User: The target is a DUF7674 domain-containing protein: MTEHELNAILMDAFPELKEELTLYMEEDGDGMDTGCFLTHEDVLHPFIDQAFKDEDQQILKRVGAYVERLLNLNDEYAENVAIVGIVEWIALDRPPLASLIPFGPKAQAAISEYRAEGNAQ

The starting antibody Fv, numbered sequentially along each chain: VH: DVQLQESGPSLVKPSQTLSLTCSVTGDSIEDYAWSWIRKFPGNRLEYMGYVAWDGGTFYNPSLKSRISITRDTSKNQYYLDLNSVTTEDTATYYCANGRSPYWGQGTLVTVSA VL: DIVLTQSPATLSVTPGNSVSLSCRASQSIYGVVHWYQQKSHESPRLLIKYQKALESGIPSRFSGSGSGTDFTLSINSVETEDFGMYFCQQYLVLPYTFGGGTKLEIK

Predicted structure:
């Protein structure tokens, strides 16, 4: 899966971010080919943080659905963006979000693995 | 501002346990994962492991039988214990925020008879 | 473990000239690579995250590029304050790993 394709999925899932993503991608210089770890960290993460501050449970539900959508693509890049780019960030750096976001079964399994002894999956 | 400071002995004898403390100021350690990283003579860096906010841990497999990372949230500190050290464990030890760019100043620990 | 190979090991440069430092990963890491600077007796300082994103407070003469397994840190018009060690780090797969470093020194 390409950066273009995954960034398009991000814009589809969060249409309210479309303008901010477009501006970010213009500053980046690569447009829709901008690295997806960057678009998720610099645009999606602040959006999730704001939803937490605003107690916007509807946005948090959409985040959970988005992560499961990426994991269900059965694509290594999409899986890495979902797990490392979103789930790991929440599990290690945003603990309250781990209980507030209604994650599906694949994401819940990944969160549990960051708390086990030994190697994280 | 988050600040991290390592403390502990600068000299440890072979076969003993190396024990270090990281004191964190400017934020609560309950909010993040906290790591230990070491730099060997010759500039090789090794990620040793972390302790997460809920006490869960990850340890580098190269160290798994010897390493323990723990925390005390009431003191806002976390700790490294490395058992059965040898001269090959001589390094500068850094505490660091898990995914954040915050690093401590580092403390040199020499393992020598 | 993912191996990061940095080259050259040492790079001598006259201030004012431009340089590029290489980091090669043993497998694709999707740009999940950071660049650090470490001067003598200091802790590492994050310069670049995710191969190209400049950290706040880092001069614009630093830039990063690459794809897949090959990543480059570039410094336009090196200044005397830039001399020191440079490390790349991947953080896609635990344990996170570092390159062996490139020493940037005055020619």
């Amino acid at each position: 899966m390409t950066e273009h394709e995954l960034n398009a999925i991000l814009m589809d899932a969060f249409p309210e971010l479309k303008e901010e993503l477009t501006l970010y991608m213009e500053e980046d210089g690569d447009g829709m080919d901008t690295g997806c770890f960057l678009t998720h960290e610099d645009v999606l993460h602040p959006f999730i943080d704001q939803a937490f501050k605003d107690e916007d449970q509807q946005i948090l539900k959409r985040v959970g659905a988005y992560v499961e959508r990426l994991l269900n693509l059965n694509d290594e890049y999409a899986e890495n963006v979902a797990i490392v780019g979103i789930v790991e960030w929440i599990a290690l750096d945003r603990p309250p979000l781990a209980s507030l976001i209604p994650f599906g079964p694949k994401a819940q399994a990944a969160i549990s693995e960051y708390r086990a002894e030994g190697n994280a999956q | 501002d988050v600040q991290l400071q390592e403390s502990g002995p600068s000299l440890v004898k072979p076969s003993q346990t190396l024990s270090l403390t990281c004191s964190v100021t400017g934020d609560s350690i309950e909010d993040y994962a906290w790591s230990w990283i070491r730099k060997f003579p010759g500039n090789r860096l090794e990620y040793m492991g972390y302790v997460a906010w809920d006490g869960g841990t990850f340890y580098n497999p190269s160290l798994k039988s010897r390493i323990s990372i723990t925390r005390d949230t009431s003191k806002n500190q976390y700790y490294l214990d490395l058992n059965s050290v040898t001269t090959e464990d001589t390094a500068t030890y850094y505490c660091a925020n898990g995914r954040s760019p915050y690093w401590g100043q580092g403390t040199l620990v020499t393992v020598s008879a | 473990d993912i191996v990061l190979t940095q080259s050259p090991a040492t790079l001598s440069v006259t201030p004012g000239n431009s340089v590029s430092l290489s980091c090669r990963a043993s497998q694709s890491i999707y740009g999940v690579v950071h660049w650090y600077q470490q001067k003598s007796h200091e802790s590492p300082r994050l310069l670049i995250k995710y191969q190209k994103a400049l950290e706040s407070g880092i001069p614009s003469r630093f830039s990063g590029s690459g794809s897949g397994t090959d990543f480059t840190l570039s410094i336009n018009s090196v200044e005397t304050e830039d001399f020191g060690m440079y490390f790349c780090q991947q953080y896609l797969v635990l344990p996170y790993t570092f390159g062996g470093g490139t020493k940037l020194e005055i020619k």

Expert: Every structure and binding outcome discussed here is computed, not measured.

User: The first round puts arginine in place of light Tyr30, which touches target Phe37 and Tyr77 and hydrogen-bonds to Glu76, and phenylalanine in place of light Leu94, which lacks steady contact. What happens?

Expert: The calculation disfavors the pair, so the starting design remains the reference. No reliable pose emerges. Losing the tyrosine's packing may contribute, but neither mutation is isolated.

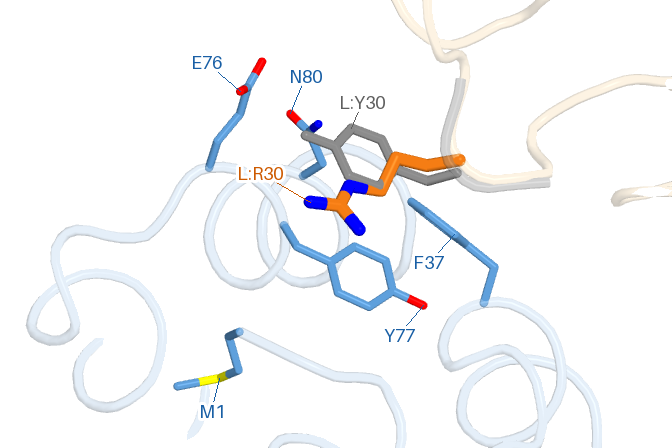
Arginine in place of light Tyr30 near target Phe37, Glu76 and Tyr77, with the old side chain gray, the new orange and the target blue. The close-ups each come from a single predicted structure, whose polar contacts are dashed; only those that persist from model to model count as bonds in the text.

User: What about asparagine in place of heavy Gly56, which grazes target Arg115, and tyrosine in place of heavy Phe58, which rests on target Gly118?

Expert: The calculation is indifferent. Tyrosine keeps the ring's contact, and asparagine only brushes target Arg115 and Asn119.

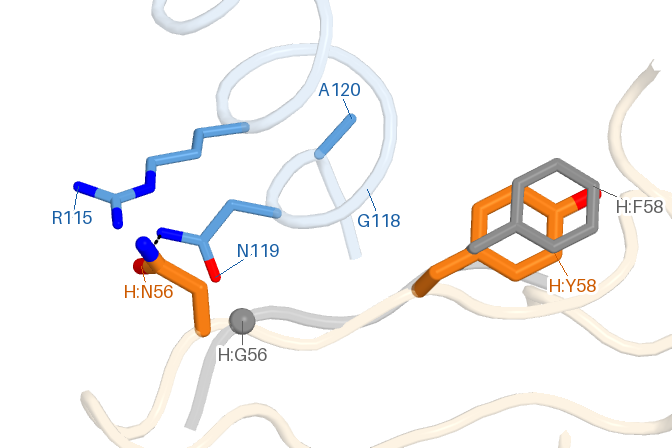
Heavy-chain mutations to Asn56 and Tyr58, near target Arg115, Gly118 and Asn119.

User: And valine in place of heavy Trp53, which meets target Pro95 and hydrogen-bonds to the Ala91 backbone?

Expert: It ties with the reference. Valine still covers Pro95, suggesting the hydrogen bond is dispensable.

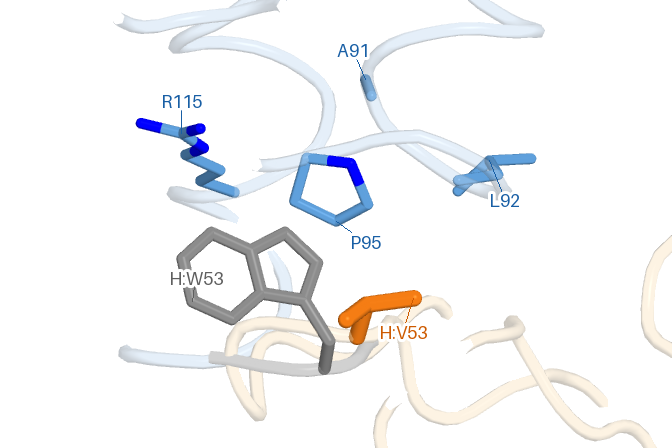
Valine in place of heavy Trp53, near target Ala91 and Pro95.

User: Histidine in place of heavy Phe58, the ring on target Gly118?

Expert: Neither favored nor disfavored. Histidine makes no lasting contact, so this packing probably contributes little.

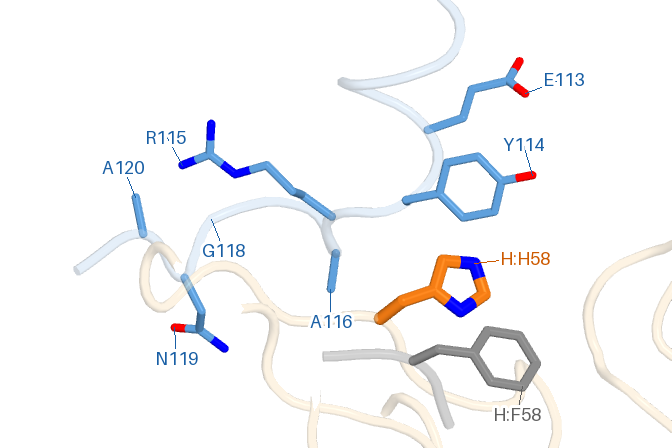
Histidine in place of heavy Phe58, near target Gly118.

User: Isoleucine in place of light Leu94, which has no steady partner?

Expert: The prediction hardly moves. This similar side chain only skims target Glu88 and Tyr114.

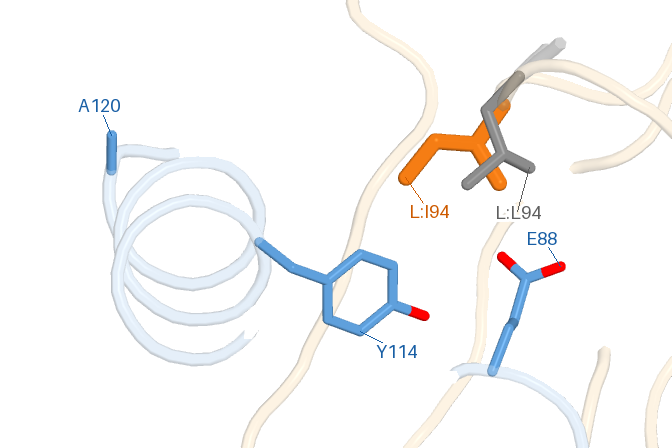
Isoleucine in place of light Leu94, near target Glu88 and Tyr114.

User: How about asparagine in place of heavy Asp31, which grazes target Asp93 and Pro95, with aspartate in place of heavy Ala52, which lacks steady contact?

Expert: The pair is favored by the calculation and becomes the reference. Asparagine brushes target Asp93 through Pro96, while aspartate finds no partner. Heavy Arg99 gains a salt bridge and a backbone hydrogen bond with target Asp93, and heavy Trp53 loses its hydrogen bond. Removing a negative charge beside Asp93 may help, though either mutation could be responsible.

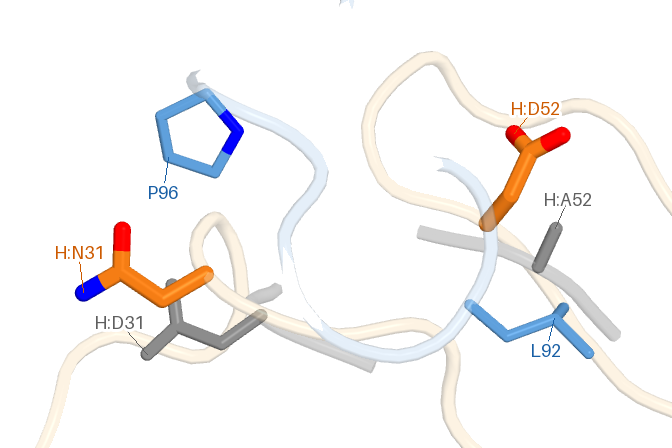
Heavy-chain mutations to Asn31 and Asp52, near target Leu92 and Pro96.

User: Glutamate in place of heavy Asp54, salt-bridged to target Arg115, plus arginine in place of heavy Ser100, which has no regular contact?

Expert: The result is level. Glutamate keeps the bridge, arginine adds one to target Glu41, and light Tyr50 hydrogen-bonds there too. The contacts don't explain the lack of gain.

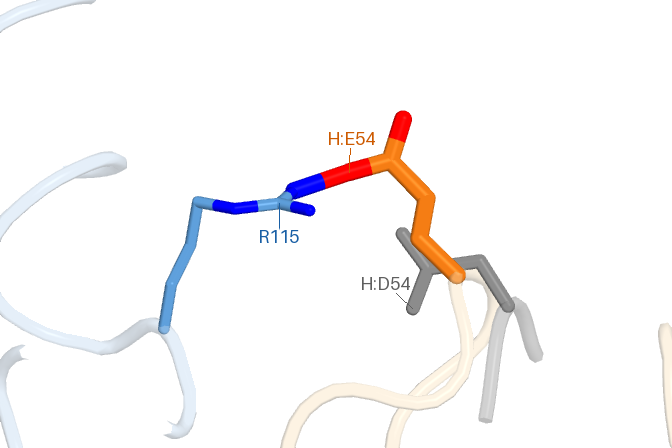
Glutamate in place of heavy Asp54, near target Arg115.

User: Next is valine in place of heavy Trp53, now against target Pro95, Ala98 and Arg115, with phenylalanine in place of light Lys52, which salt-bridges target Asp28 and Asp30 and touches Leu38.

Expert: The calculation strongly disfavors this and finds no dependable pose. Valine was tolerated earlier, so the likelier cause is losing lysine's positive charge beside the aspartates.

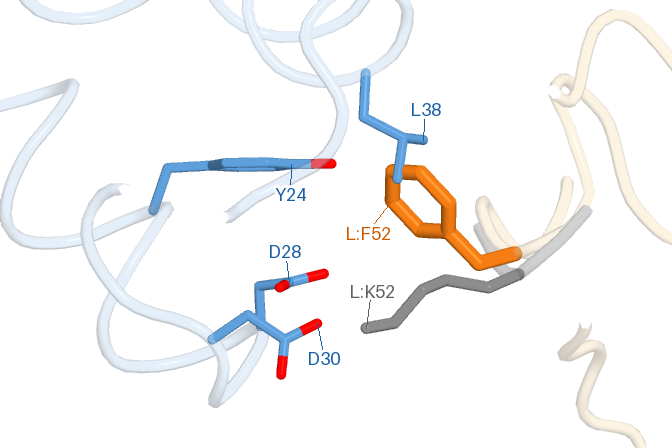
Phenylalanine in place of light Lys52, overlaid on the earlier pose near target Asp28 and Asp30.

User: Phenylalanine in place of heavy Tyr32, which lies against target Asp93, and asparagine in place of light Leu94, now against target Tyr114?

Expert: No preference emerges. Phenylalanine keeps the contact, so the hydroxyl seems unnecessary. Asparagine only grazes Tyr114, while heavy Thr57 gains a backbone hydrogen bond to target Asn119.

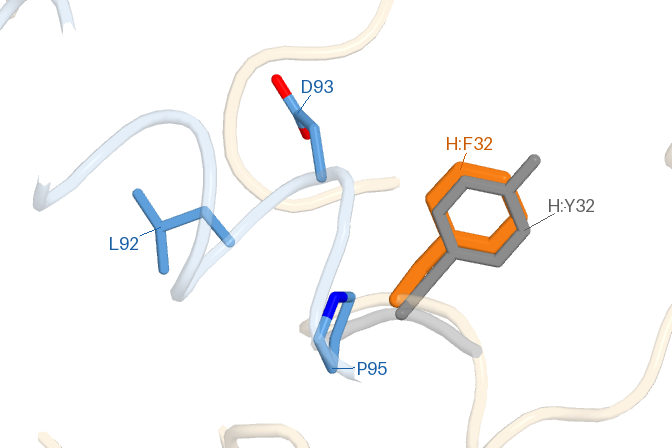
Phenylalanine in place of heavy Tyr32, near target Asp93.

User: This round puts glycine in place of heavy Glu30 and Tyr59, which brush target Pro95 and Gln121 respectively. It adds serine in place of light Leu92, contacting target Asn80 and Val84, and arginine in place of light Leu94, contacting target Tyr114.

Expert: The set is heavily disfavored, with no trustworthy pose. Lost leucine packing or a glycine-loosened backbone could be responsible.

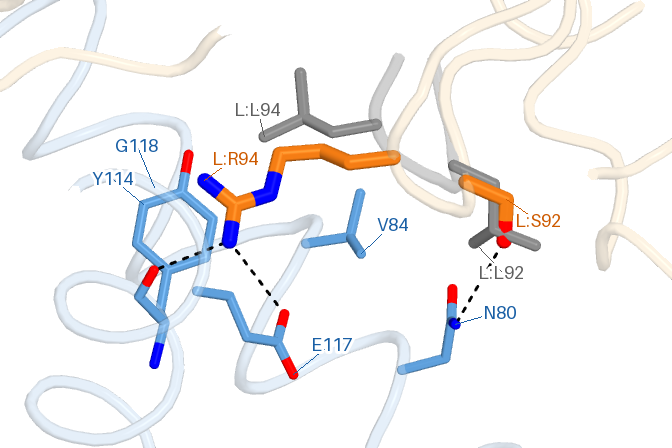
Light-chain mutations to Ser92 and Arg94, near target Asn80, Val84 and Tyr114.

User: Now take alanine in place of heavy Tyr32, against target Asp93, and of heavy Ser100, without steady contact. Add histidine in place of light Tyr91, grazing target Val84 and Glu88, and serine in place of light Tyr96, which hydrogen-bonds to target Glu88 and touches Leu92.

Expert: The calculation favors these, and all four enter the reference. Heavy Ala32 skims target Leu92 and Pro95, histidine keeps the faint contacts, and the other two have no steady partner. Light Lys52 gains packing and a backbone bond at target Asp28, while heavy Arg99 loses its backbone bonds. Smaller side chains may relieve crowding, but the contacts don't establish why.

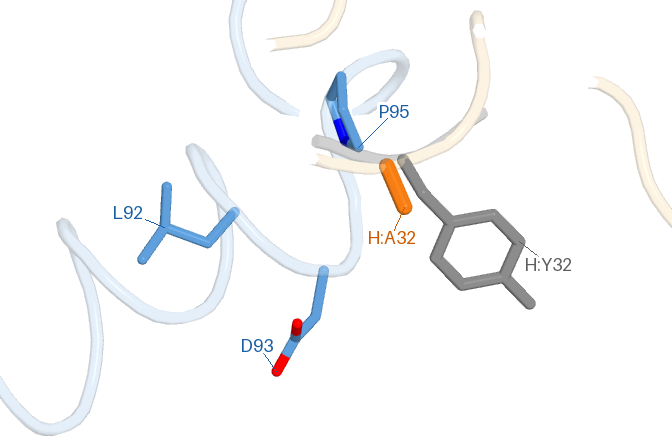
Alanine in place of heavy Tyr32, near target Leu92, Asp93 and Pro95.

User: Histidine in place of heavy Trp53, currently touching target Ala91 and Pro95?

Expert: This mutation is favored and carried forward. Histidine keeps only the Pro95 contact. A compact polar ring may fit better here, although size alone seems insufficient, since valine gave no gain in the starting design.

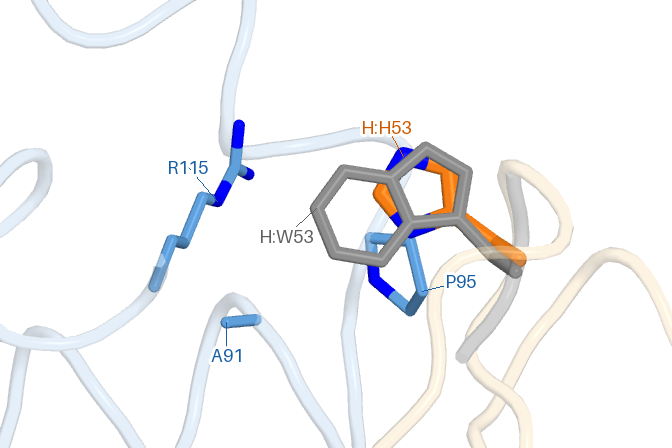
Histidine in place of heavy Trp53, near target Ala91 and Pro95.

User: Consider tryptophan in place of heavy His53, on target Pro95, and phenylalanine in place of light Tyr30, which contacts target Phe37, Tyr77 and Asn80 and hydrogen-bonds to Glu76. Glycine also goes in place of light Ala53, brushing target Tyr24, Leu38 and Asp42, and light His91, brushing target Val84 and Glu88.

Expert: The calculation disfavors the combination. Tryptophan keeps Pro95, phenylalanine holds only Glu76 and Tyr77, and the glycines make scant contact. Heavy Arg99 loses its bridge to target Asp93. Undoing the favored histidine probably accounts for some of the decline.

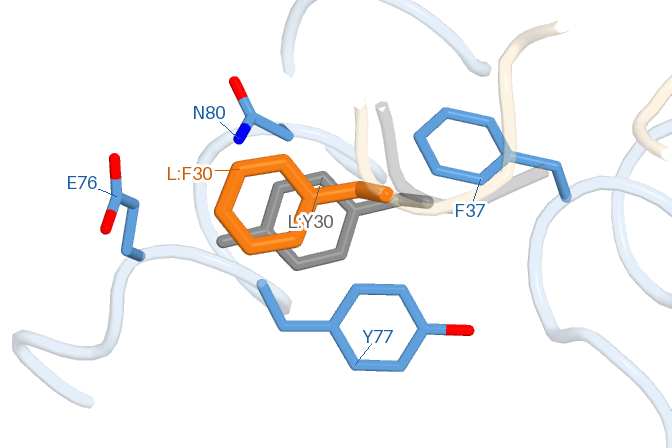
Phenylalanine in place of light Tyr30, near target Phe37, Glu76 and Tyr77.

User: What about only aspartate in place of light Tyr30, on that same patch?

Expert: It comes out even. Aspartate touches target Phe37 and Tyr77 and hydrogen-bonds to Asn80, perhaps compensating for the lost Glu76 bond.

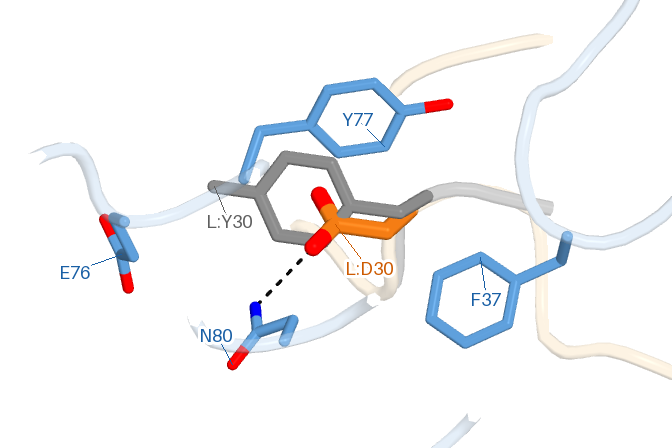
Aspartate in place of light Tyr30, near target Tyr77 and Asn80.

User: And that mutation plus tyrosine in place of heavy Phe58, on target Gly118?

Expert: Again a draw, leaving the reference unchanged. Aspartate repeats its contacts and tyrosine merely grazes target Asn119, so the Gly118 contact looks optional.

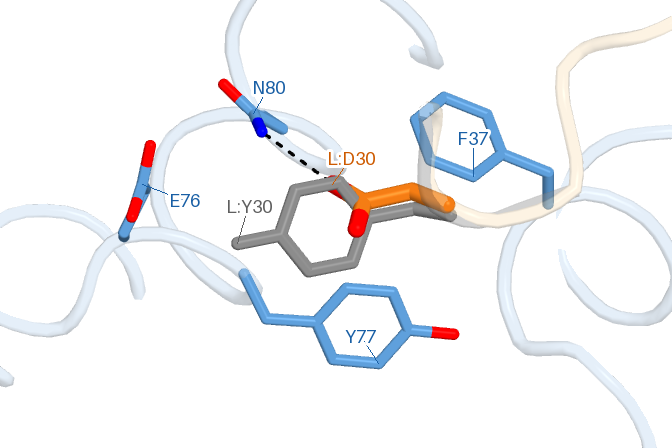
Aspartate in place of light Tyr30, near target Phe37 and Asn80.

User: Tyrosine in place of both heavy Phe58, on target Gly118, and light Ser96, which lacks a partner?

Expert: This is disfavored by the calculation, although heavy Tyr58 keeps its contact and light Tyr96 hydrogen-bonds to target Glu88. Heavy Tyr58 was tolerated before, which points to light Tyr96. Its bulk may cost more than the bond returns.

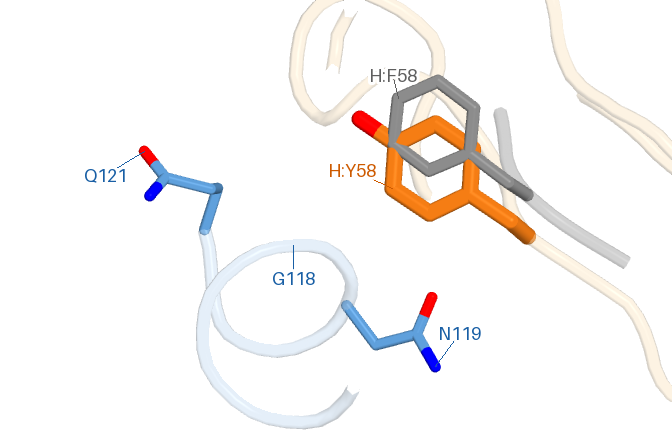
Tyrosine in place of heavy Phe58, near target Gly118 and Asn119.

User: Heavy Arg99 now salt-bridges target Glu41 and Asp93, bonds to the Val84 backbone and lies against Trp89 and Leu92. What about lysine in its place, with phenylalanine in place of light Tyr30, the partner of target Glu76?

Expert: The calculation disfavors them. Lysine bridges to target Glu88 instead and retains only Leu92, while phenylalanine loses target Phe37 and the Glu76 bond. Lysine probably cannot match the reach of arginine's broad guanidinium group, though the two effects aren't separated.

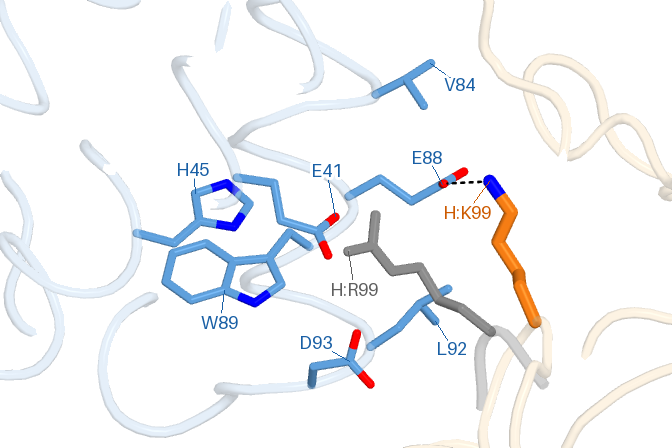
Lysine in place of heavy Arg99, near target Glu41, Glu88 and Asp93.

User: Which design leads overall?

Expert: Strongly favored over the start, with a confidently predicted interface, it carries heavy Asn31, Ala32, Asp52, His53 and Ala100, and light His91 and Ser96: VH: DVQLQESGPSLVKPSQTLSLTCSVTGDSIENAAWSWIRKFPGNRLEYMGYVDHDGGTFYNPSLKSRISITRDTSKNQYYLDLNSVTTEDTATYYCANGRAPYWGQGTLVTVSA VL: DIVLTQSPATLSVTPGNSVSLSCRASQSIYGVVHWYQQKSHESPRLLIKYQKALESGIPSRFSGSGSGTDFTLSINSVETEDFGMYFCQQHLVLPSTFGGGTKLEIK

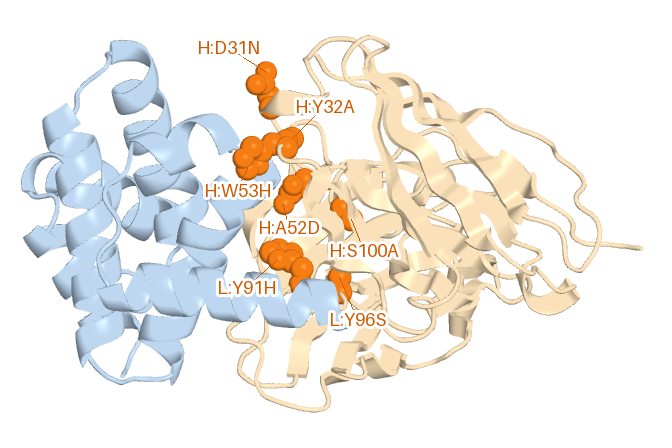
The final complex, with the target pale blue, the binder pale orange and mutated side chains as orange spheres.

User: What does this target want from a binder?

Expert: The predictions favor positive charges at its acidic patches: heavy Arg99 at target Glu41 and Asp93, light Lys49 at target Glu41 and Asp42, and light Lys52 at target Asp28 and Asp30.

Hydrophobic and aromatic side chains supply the packing. Heavy Ala33 and Tyr50 hold target Leu92, light Tyr30, Val32 and Tyr50 cover target Phe37, and light Leu92 and Leu94 meet target Val84 and Tyr114 respectively.

The calculation prefers histidine at heavy 53 and, less certainly, a small residue at light 96 and tyrosine or aspartate at light 30. Combinations that replace heavy Arg99 or light Lys52, or introduce several glycines, are disfavored. An extra salt bridge or hydrogen bond does not guarantee better predicted binding.